The starting design is an antibody Fv set against an acidic face of a DUF1508 domain-containing protein from a Caldilineaceae bacterium.

Target: MASRFISTFVAENGDSWRFEYDHDTGQGIVTGSDIDADERYKVIEGVANDLVMDSEEKRWLLAAWEEATGRRSEFHDEISA

Starting design: VH: DVQLVESGGGLVQPGGSRKLSCAASGFTFGDQSMHWVRQAPEMGLEWVAYIRKSGSKKYYGDTVKGRFTISRDNPKNTLFLQMTSLRSEDTAMYYCARRSLSLSKGNRPDNYWGQGTSVTVSS VL: NIMLTQSPSSLAVSAGERVTMSCKSTQSPLLPLLLRHNLAWYQQKPGQSPKLLIYWATNRASGVPDRFTGSGSGTDFTLTINSVQPEDLAVYYCHQRSKPYTFGGGTKLEIK

A model of the two together, with the target as the first chain:
Amino acid sequence: MASRFISTFVAENGDSWRFEYDHDTGQGIVTGSDIDADERYKVIEGVANDLVMDSEEKRWLLAAWEEATGRRSEFHDEISA
Amino acid sequence: DVQLVESGGGLVQPGGSRKLSCAASGFTFGDQSMHWVRQAPEMGLEWVAYIRKSGSKKYYGDTVKGRFTISRDNPKNTLFLQMTSLRSEDTAMYYCARRSLSLSKGNRPDNYWGQGTSVTVSS
Amino acid sequence: NIMLTQSPSSLAVSAGERVTMSCKSTQSPLLPLLLRHNLAWYQQKPGQSPKLLIYWATNRASGVPDRFTGSGSGTDFTLTINSVQPEDLAVYYCHQRSKPYTFGGGTKLEIK
Repeated sequence: MASRFISTFVAENGDSWRFEYDHDTGQGIVTGSDIDADERYKVIEGVANDLVMDSEEKRWLLAAWEEATGRRSEFHDEISA
Repeated sequence: DVQLVESGGGLVQPGGSRKLSCAASGFTFGDQSMHWVRQAPEMGLEWVAYIRKSGSKKYYGDTVKGRFTISRDNPKNTLFLQMTSLRSEDTAMYYCARRSLSLSKGNRPDNYWGQGTSVTVSS
Repeated sequence: NIMLTQSPSSLAVSAGERVTMSCKSTQSPLLPLLLRHNLAWYQQKPGQSPKLLIYWATNRASGVPDRFTGSGSGTDFTLTINSVQPEDLAVYYCHQRSKPYTFGGGTKLEIK
């Protein structure tokens, strides 16, 4: 098992997204082509901290976080519905 | 120095339209997502709209959805809010704001607001 | 949406006094971790735009004096000003970015 999990996603409009999860620190971070390239947003329970996302982007990120951690997010039913 | 300067406010009749501008300087505007936030007289703050750095995705508060449009002209470092079907409850000071919570810069958020431009909707 | 209720709506104190104000969310503990990491406090002085004071519930923003302390957990958060100064006359807003963006109604601080 690598110490870092990576998932990428291309949204319907062509925006690219990258989620990284560091198993050593427990930190999840998301970046995207249409947000500031220097900005890295903390991911908590599969949700990006302080970043507005649409439902397509939210569903991808939550699924990536659950895969990385093997846990079910507190927001699973709200976002995956 | 980061500066955000709103303009285009004023008095408007109910049902009318108004386009607000926000001139940005002191940072790479095209690399930043942007917000509009408003504050009615003697009231709290209300988030109005958000736009991604390219302008490709836009999000609105429930009270303005369908009536307001956020947009940006990145070559001119300008953010806009097009308001239509204005109501008395839209009377407020309107702020543009830049926000970032970045881990890559030592986990220090930055959050800059303009001075605001006033919109009054009255007959 | 997570709705935020601030109390008291206003208060007046003498300079040098300790002030505590409250921000409570309408969603009880189903979202405590996310709310804590997305809870901010803003200061708005008369005639000025809001300024970020506290982020992530407890972290002071750059240039904020250490008399300002954010605390709390779950859905209950507190801003404390230890030894209030005359320049602290302002309205204080809590703000959350968990679902989606909302502000509290504000607490107005006056100095006698």

Numbering runs sequentially along each chain, not by an antibody scheme. Binder residues are marked heavy or light, and all others belong to the target. Heavy CDR-H2 spans the target's Asp34 loop and the stretch from Val52 to Glu57, while CDR-H3 lies along Asp38 to Lys42. The light chain covers Ile44 to Asp50 and reaches Phe75 and Glu78. Every structure and binding outcome here comes from computation, not experiment. Each variant is built on, and compared with, the best design so far, which we call the template.

## Heavy S102N+S104H

In CDR-H3, heavy Ser102 rests against Glu39, and heavy Ser104 hydrogen-bonds to the Asp38 backbone. Our calculations indicate that S102N+S104H is roughly neutral toward complex formation, so the template stands. Heavy Asn102 bonds to Glu39 through its backbone and heavy His104 leans on Arg40, but heavy Leu103 loses its main-chain bond to Arg40. The gains and losses may cancel.

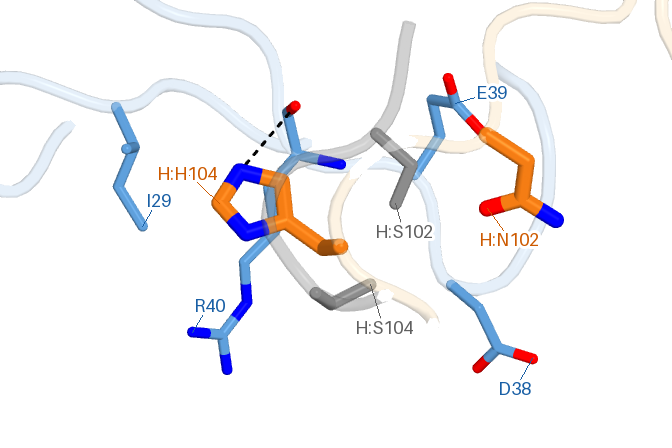
Heavy S102N+S104H near target Asp38, Glu39 and Arg40, with old side chains gray, new ones orange and target residues blue. Dashes in these pictures mark polar contacts in a single prediction; only those that persist from model to model count as bonds in the text.

## Heavy S104D

S104D puts a carboxylate in place of the heavy Ser104 hydroxyl that bonds to the Asp38 backbone. Predicted affinity decreases relative to the template, and the mutation is dropped. No reliable pose emerges. Repulsion from Asp38 and Glu39 may matter in this particular template, but that is a guess.

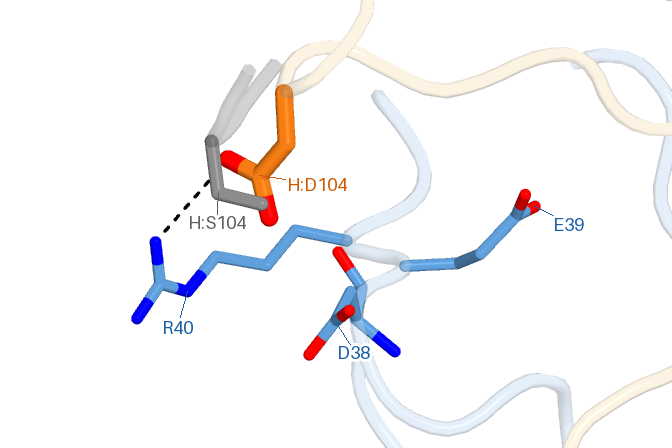
Heavy S104D with target Asp38, Glu39 and Arg40.

## Heavy Y59R

Heavy Tyr59, in CDR-H2, lies across Val52, Met53 and Asp54 and hydrogen-bonds to the Asp54 backbone. Y59R is a large predicted loss for binding and is discarded. The complex cannot be placed with confidence. Although arginine complements the nearby acids, it probably substitutes poorly for a ring lying on this patch.

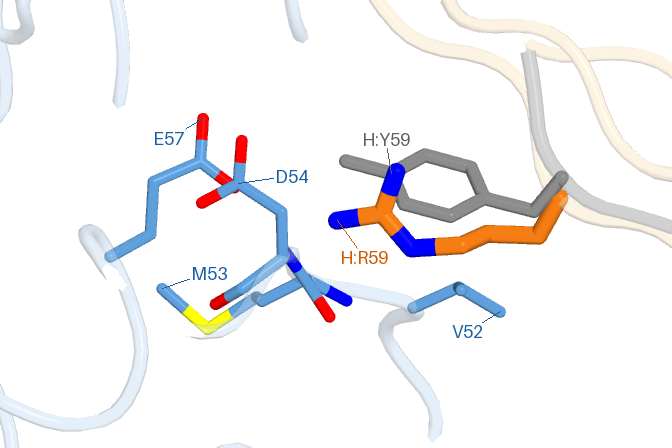
Heavy Y59R laid onto the template's pose, beside target Val52, Met53, Asp54 and Glu57.

## Heavy Y59N

Y59N trades the same tyrosine, spread over Val52 to Asp54, for a small amide. If you make this mutation, predicted binding goes down sharply, so tyrosine stays. The modelled arrangement is uncertain. Asparagine can still form hydrogen bonds, but likely covers too little of the surface.

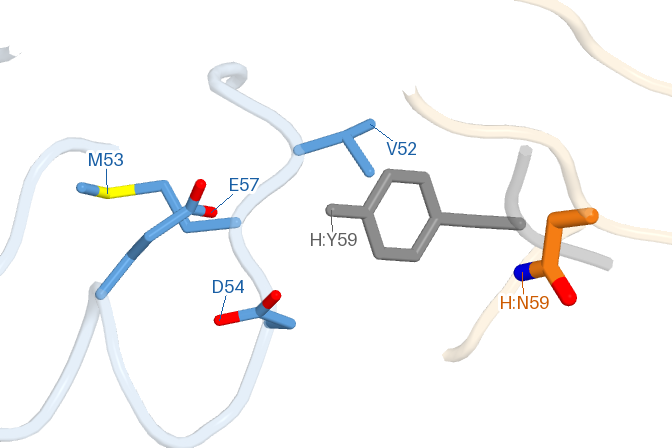
Heavy Y59N with target Val52, Met53, Asp54 and Glu57.

## Heavy R99H

Heavy Arg99, in CDR-H3, has no consistent contact with the target in this template. Our calculations indicate that R99H strongly disfavors complex formation, and arginine is retained. There is no dependable pose, and the contacts do not explain the loss. The arginine may support the loop's shape or supply useful charge near an acidic surface.

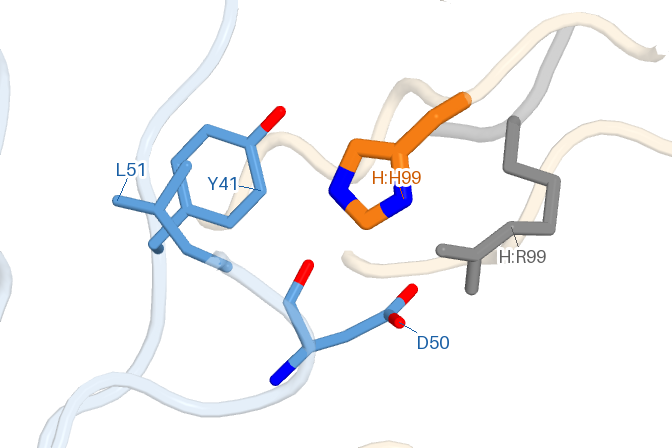
Heavy R99H superposed on the template's pose, near target Tyr41, Asp50 and Leu51.

## Heavy Y59F

Y59F removes only the hydroxyl from heavy Tyr59, which bonds to the Asp54 backbone while its ring covers Val52 to Asp54. Predicted affinity increases greatly, and this variant becomes the template. Heavy Phe59 keeps the packing without the hydrogen bond. The ring therefore seems to be what matters, and the hydroxyl may cost more to desolvate than its bond repays.

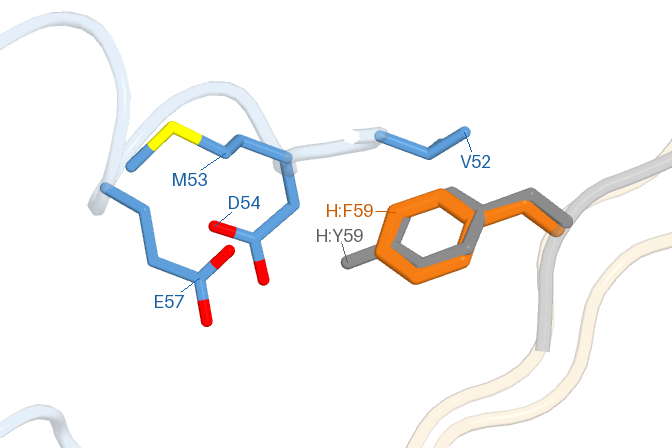
Heavy Y59F with target Val52, Met53, Asp54 and Glu57.

## Heavy S104D, alongside Phe59

In the new template, heavy Ser104 bonds to the Asp38 backbone and also sits against Glu39. Here S104D is predicted to be about binding-neutral, and it is not kept. Heavy Asp104 makes no lasting target contact. The same mutation hurt earlier, so perhaps a better anchored CDR-H2 makes this serine's contacts dispensable.

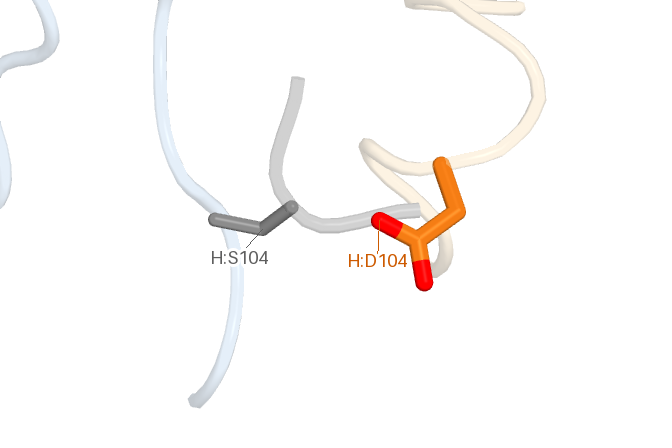
Heavy S104D, with the template laid onto the new pose and no target residue close enough to draw.

## Light P29F

Light Pro29, in CDR-L1, only grazes Glu74. If you make P29F, predicted binding stays about where it is, and so does the template. Light Phe29 finds no steady partner, although light Asn38 picks up a bond to the Asp50 backbone. The position is probably too peripheral for a larger hydrophobe to help.

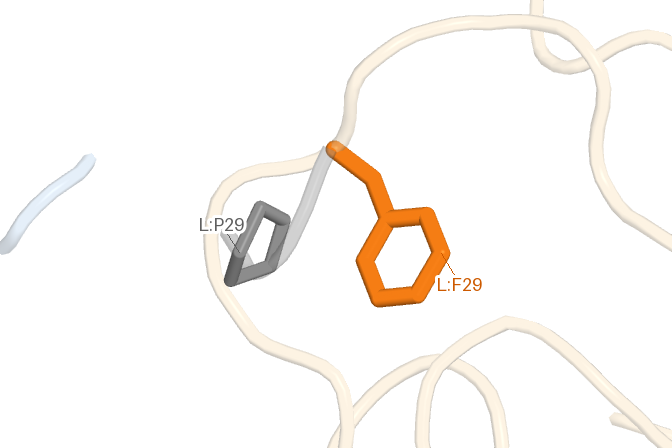
Light P29F, with the template superposed on the new pose and no target residue within drawing range.

## Heavy K53F

Heavy Lys53 nestles against Asp34 and Ile35 and hydrogen-bonds to the backbone of both. Our calculations indicate that K53F strongly disfavors complex formation, so lysine remains. The variant has no trustworthy pose. A bulky, uncharged ring presumably suits this acidic loop less well than a flexible cation does.

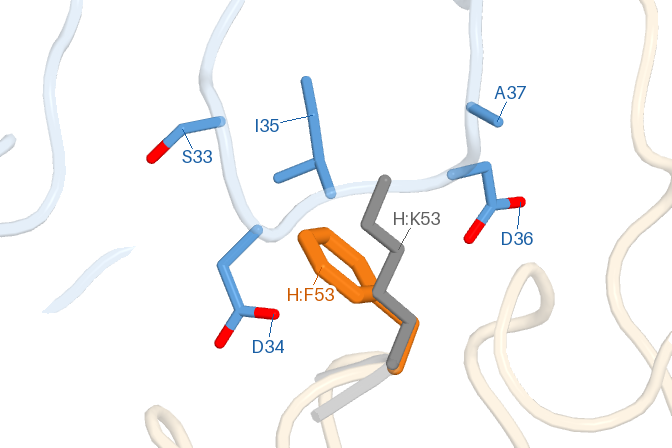
Heavy K53F laid onto the template's pose, beside target Ser33 through Ala37.

## Heavy D31G+F59V

Heavy Asp31 touches Ala37 and shares a main-chain bond with it, while heavy Phe59 covers Val52 to Asp54. With D31G+F59V, predicted affinity falls far below the template's, and neither mutation is kept. No clear pose results, and the two effects cannot be separated, though losing the ring would fit the earlier results at heavy position 59.

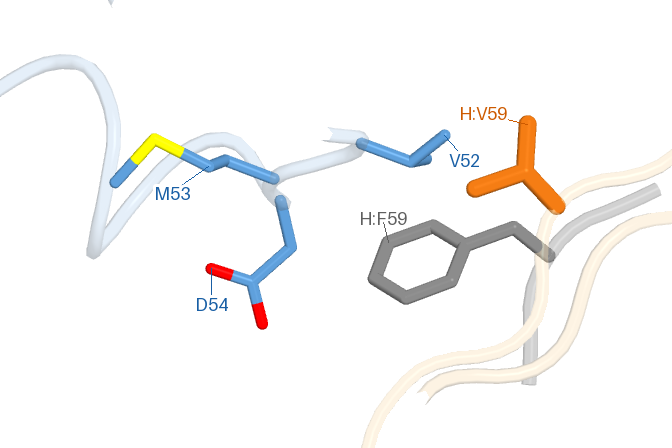
Heavy F59V overlaid on the template's pose, with target Val52, Met53 and Asp54.

## Light R97Y

Light Arg97, in CDR-L3, lies against Asp50 and forms a salt bridge with it. R97Y is a predicted gain for binding and joins the template. Light Tyr97 still contacts Asp50 and now makes a main-chain hydrogen bond with it. Elsewhere, heavy Ser102 stops packing against Glu39, and heavy Asp110 comes close to that like charge. A better backbone fit may outweigh these costs and the lost salt bridge.

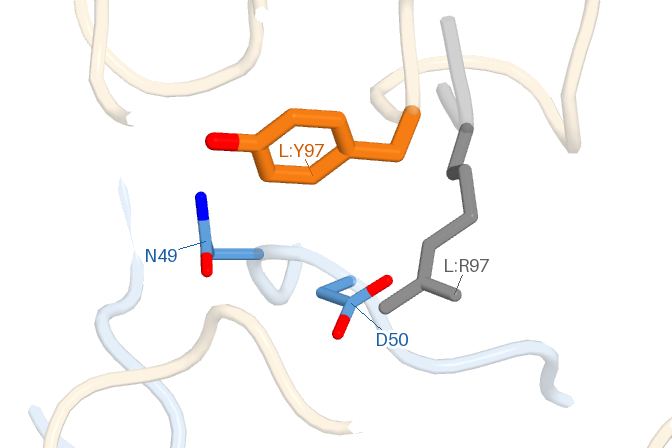
Light R97Y with target Asn49 and Asp50.

## Heavy Q32K+S100F

Heavy Gln32 just brushes Asp36, and heavy Ser100 hydrogen-bonds to Glu39. If you make Q32K+S100F, predicted binding goes up, and both mutations are carried forward. Heavy Lys32 lies against Asp36 and forms a salt bridge with Glu39, while heavy Phe100 spreads over Glu39, Arg40 and Tyr41. Heavy Ser102 shifts its hydrogen bond from Glu39 to the Lys42 backbone. Charge pairing and added packing could each help, but neither is tested alone.

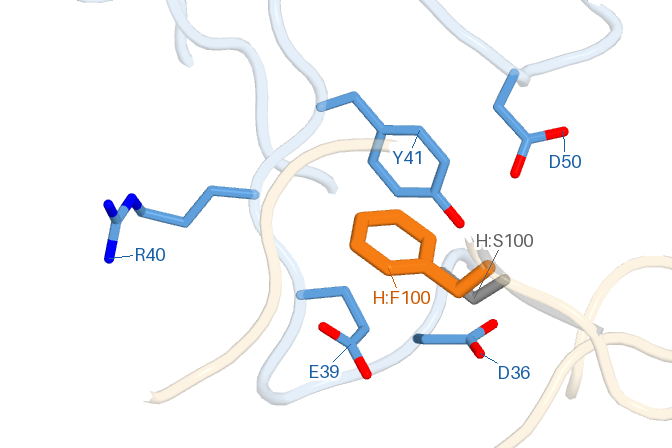
Heavy S100F with target Asp36, Glu39, Arg40, Tyr41 and Asp50.

## Light S98D

Light Ser98 makes only glancing contact with Val47. Our calculations indicate that S98D strongly disfavors complex formation, and it is set aside. Light Asp98 is just as marginal a contact, and packing against Asn49 passes from light Tyr97 to light Asn38. These shifts hardly explain the loss; added negative charge facing an acidic target is a plausible cause.

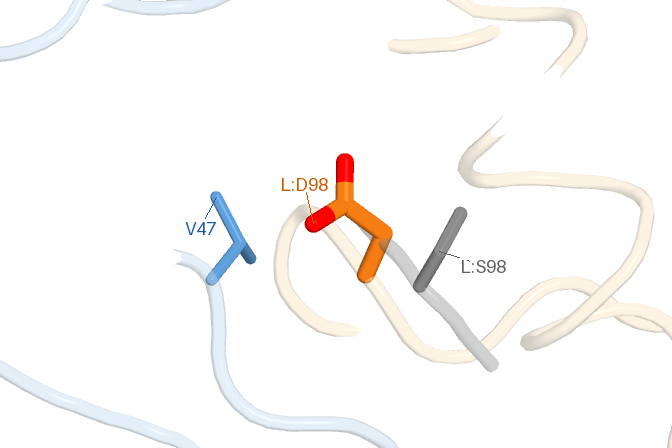
Light S98D beside target Val47.

## Heavy D31H

Heavy Asp31, in CDR-H1, now only skims Asp36 and Ala37. With D31H, predicted affinity roughly matches that of the template, which stays unchanged. Heavy His31 settles against Ala37 and makes a main-chain bond to it. Contacts at this edge apparently add little, even with a negative charge removed.

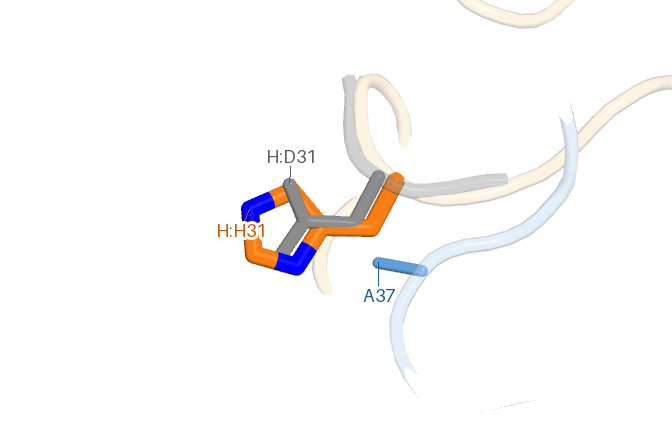
Heavy D31H beside target Ala37.

## Light N38D

Light Asn38 hydrogen-bonds to Asn49. N38D, which changes charge with little change in shape, is a large predicted loss for binding and is dropped. Light Asp38 still bonds to Asn49, but CDR-H3 contacts rearrange: heavy Phe100 loses Glu39 and Tyr41, while heavy Arg99 engages Asp36 and Tyr41. A carboxylate near Asp50 may unsettle the center of the interface.

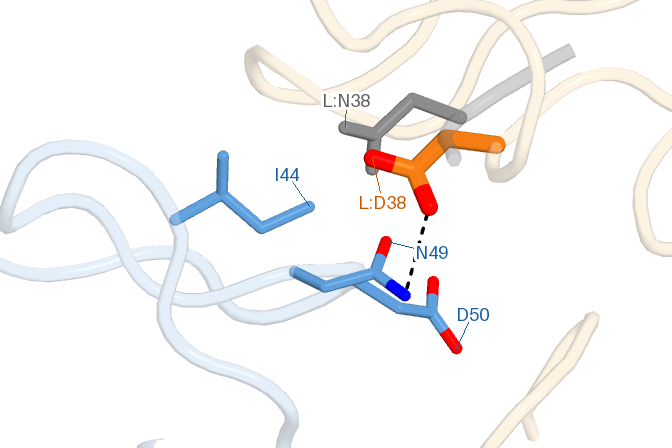
Light N38D with target Ile44, Asn49 and Asp50.

## Heavy R52H

Heavy Arg52 lies against Trp17, Asp34 and Ile35, bonds to the Val52 backbone and pairs with Glu57. If you make R52H, predicted binding goes down steeply, so arginine stays. No convincing pose is found. Histidine, shorter and mostly neutral, probably cannot bridge these partners.

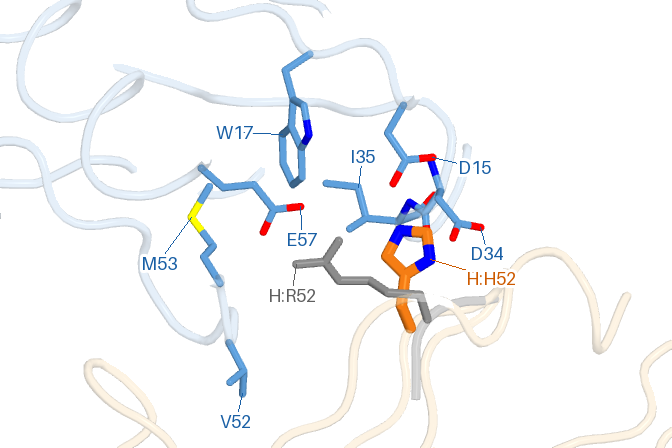
Heavy R52H laid onto the template's pose, among target Trp17, Asp34, Ile35, Val52 and Glu57.

## Heavy Y50W+R99Y

Heavy Tyr50 rests on Val52, and heavy Arg99 forms a salt bridge with Asp50 in this template. Our calculations indicate that Y50W+R99Y strongly disfavors complex formation, and the pair is discarded. The pose is unresolved. Tryptophan may crowd Val52, and losing the arginine would echo heavy R99H, but either or both could be responsible.

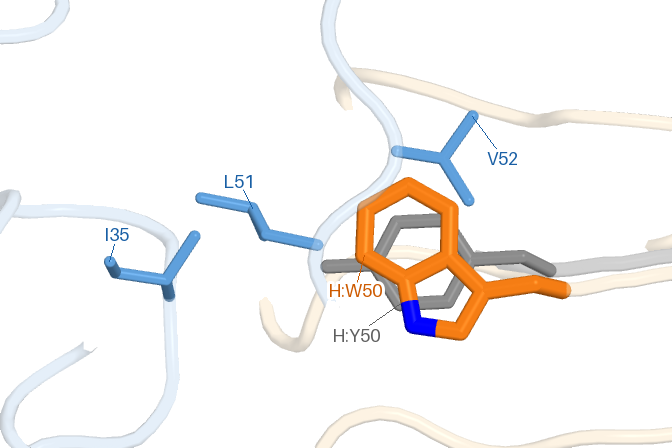
Heavy Y50W superposed on the template's pose, near target Ile35, Leu51 and Val52.

## Light Y101R

Light Tyr101 hydrogen-bonds to Asp50 and contacts both it and Val52. With Y101R, predicted affinity decreases, and the template is unchanged. Light Arg101 keeps only the Val52 contact and forms no salt bridge with Asp50, while heavy Phe100 loses Glu39 and Tyr41. The tyrosine likely provides a fit that positive charge cannot replace.

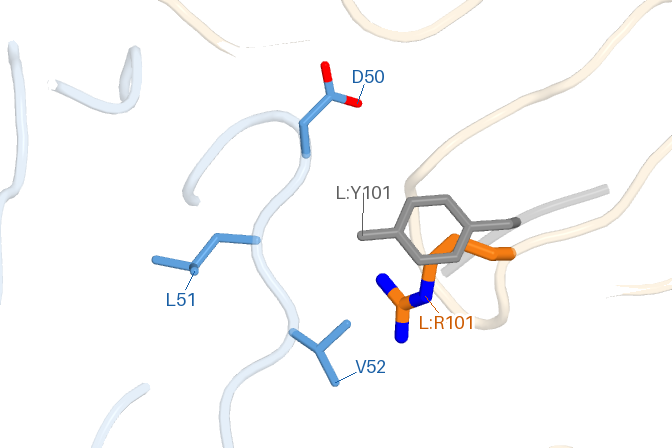
Light Y101R with target Asp50, Leu51 and Val52.

## What the target wants

The best design carries heavy Q32K+Y59F+S100F and light R97Y. It is predicted to bind far better than the start, with a confidently modelled interface.

Final design: VH: DVQLVESGGGLVQPGGSRKLSCAASGFTFGDKSMHWVRQAPEMGLEWVAYIRKSGSKKFYGDTVKGRFTISRDNPKNTLFLQMTSLRSEDTAMYYCARRFLSLSKGNRPDNYWGQGTSVTVSS VL: NIMLTQSPSSLAVSAGERVTMSCKSTQSPLLPLLLRHNLAWYQQKPGQSPKLLIYWATNRASGVPDRFTGSGSGTDFTLTINSVQPEDLAVYYCHQYSKPYTFGGGTKLEIK

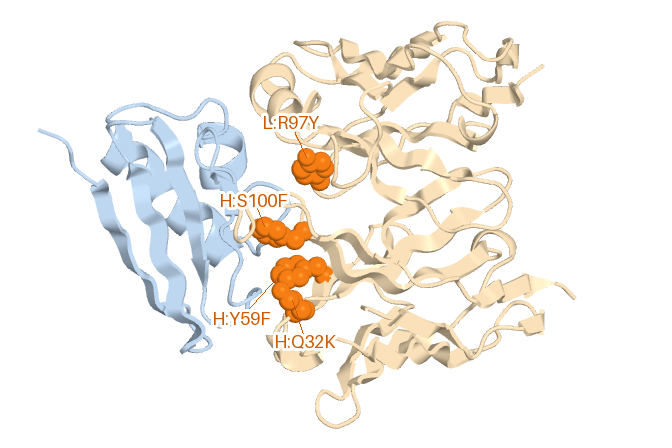
The whole final complex, with the target pale blue, the binder pale orange and side chains that differ from the start as orange spheres.

The predictions favor aromatic rings along the target's Asn49 to Asp54 stretch: phenylalanine at heavy 59, the clearest gain, and tyrosine at light 97 and 101. Arginine does worse at all three, despite the neighboring acids. Phenylalanine at heavy 100 and lysine at heavy 32 are favored as a pair, addressing Asp36 and Glu39 to Tyr41.

Positive charge is favored at particular sites: heavy Arg52 reaching Glu57, heavy Lys53 on the Asp34 loop, and heavy Arg99 pairing with Asp50. Light 38 and 98 do better with their small, neutral polar residues, while the changes tried at light 29 and heavy 31, 102 and 104 offer no predicted gain.

The predictions argue against aspartate at light 38 or 98, against removing the ring at heavy 59, and against replacing those three basic residues. They also counsel caution with residues that seem idle, since mutations at heavy 99 and light 98 prove costly even where the model shows little or no contact.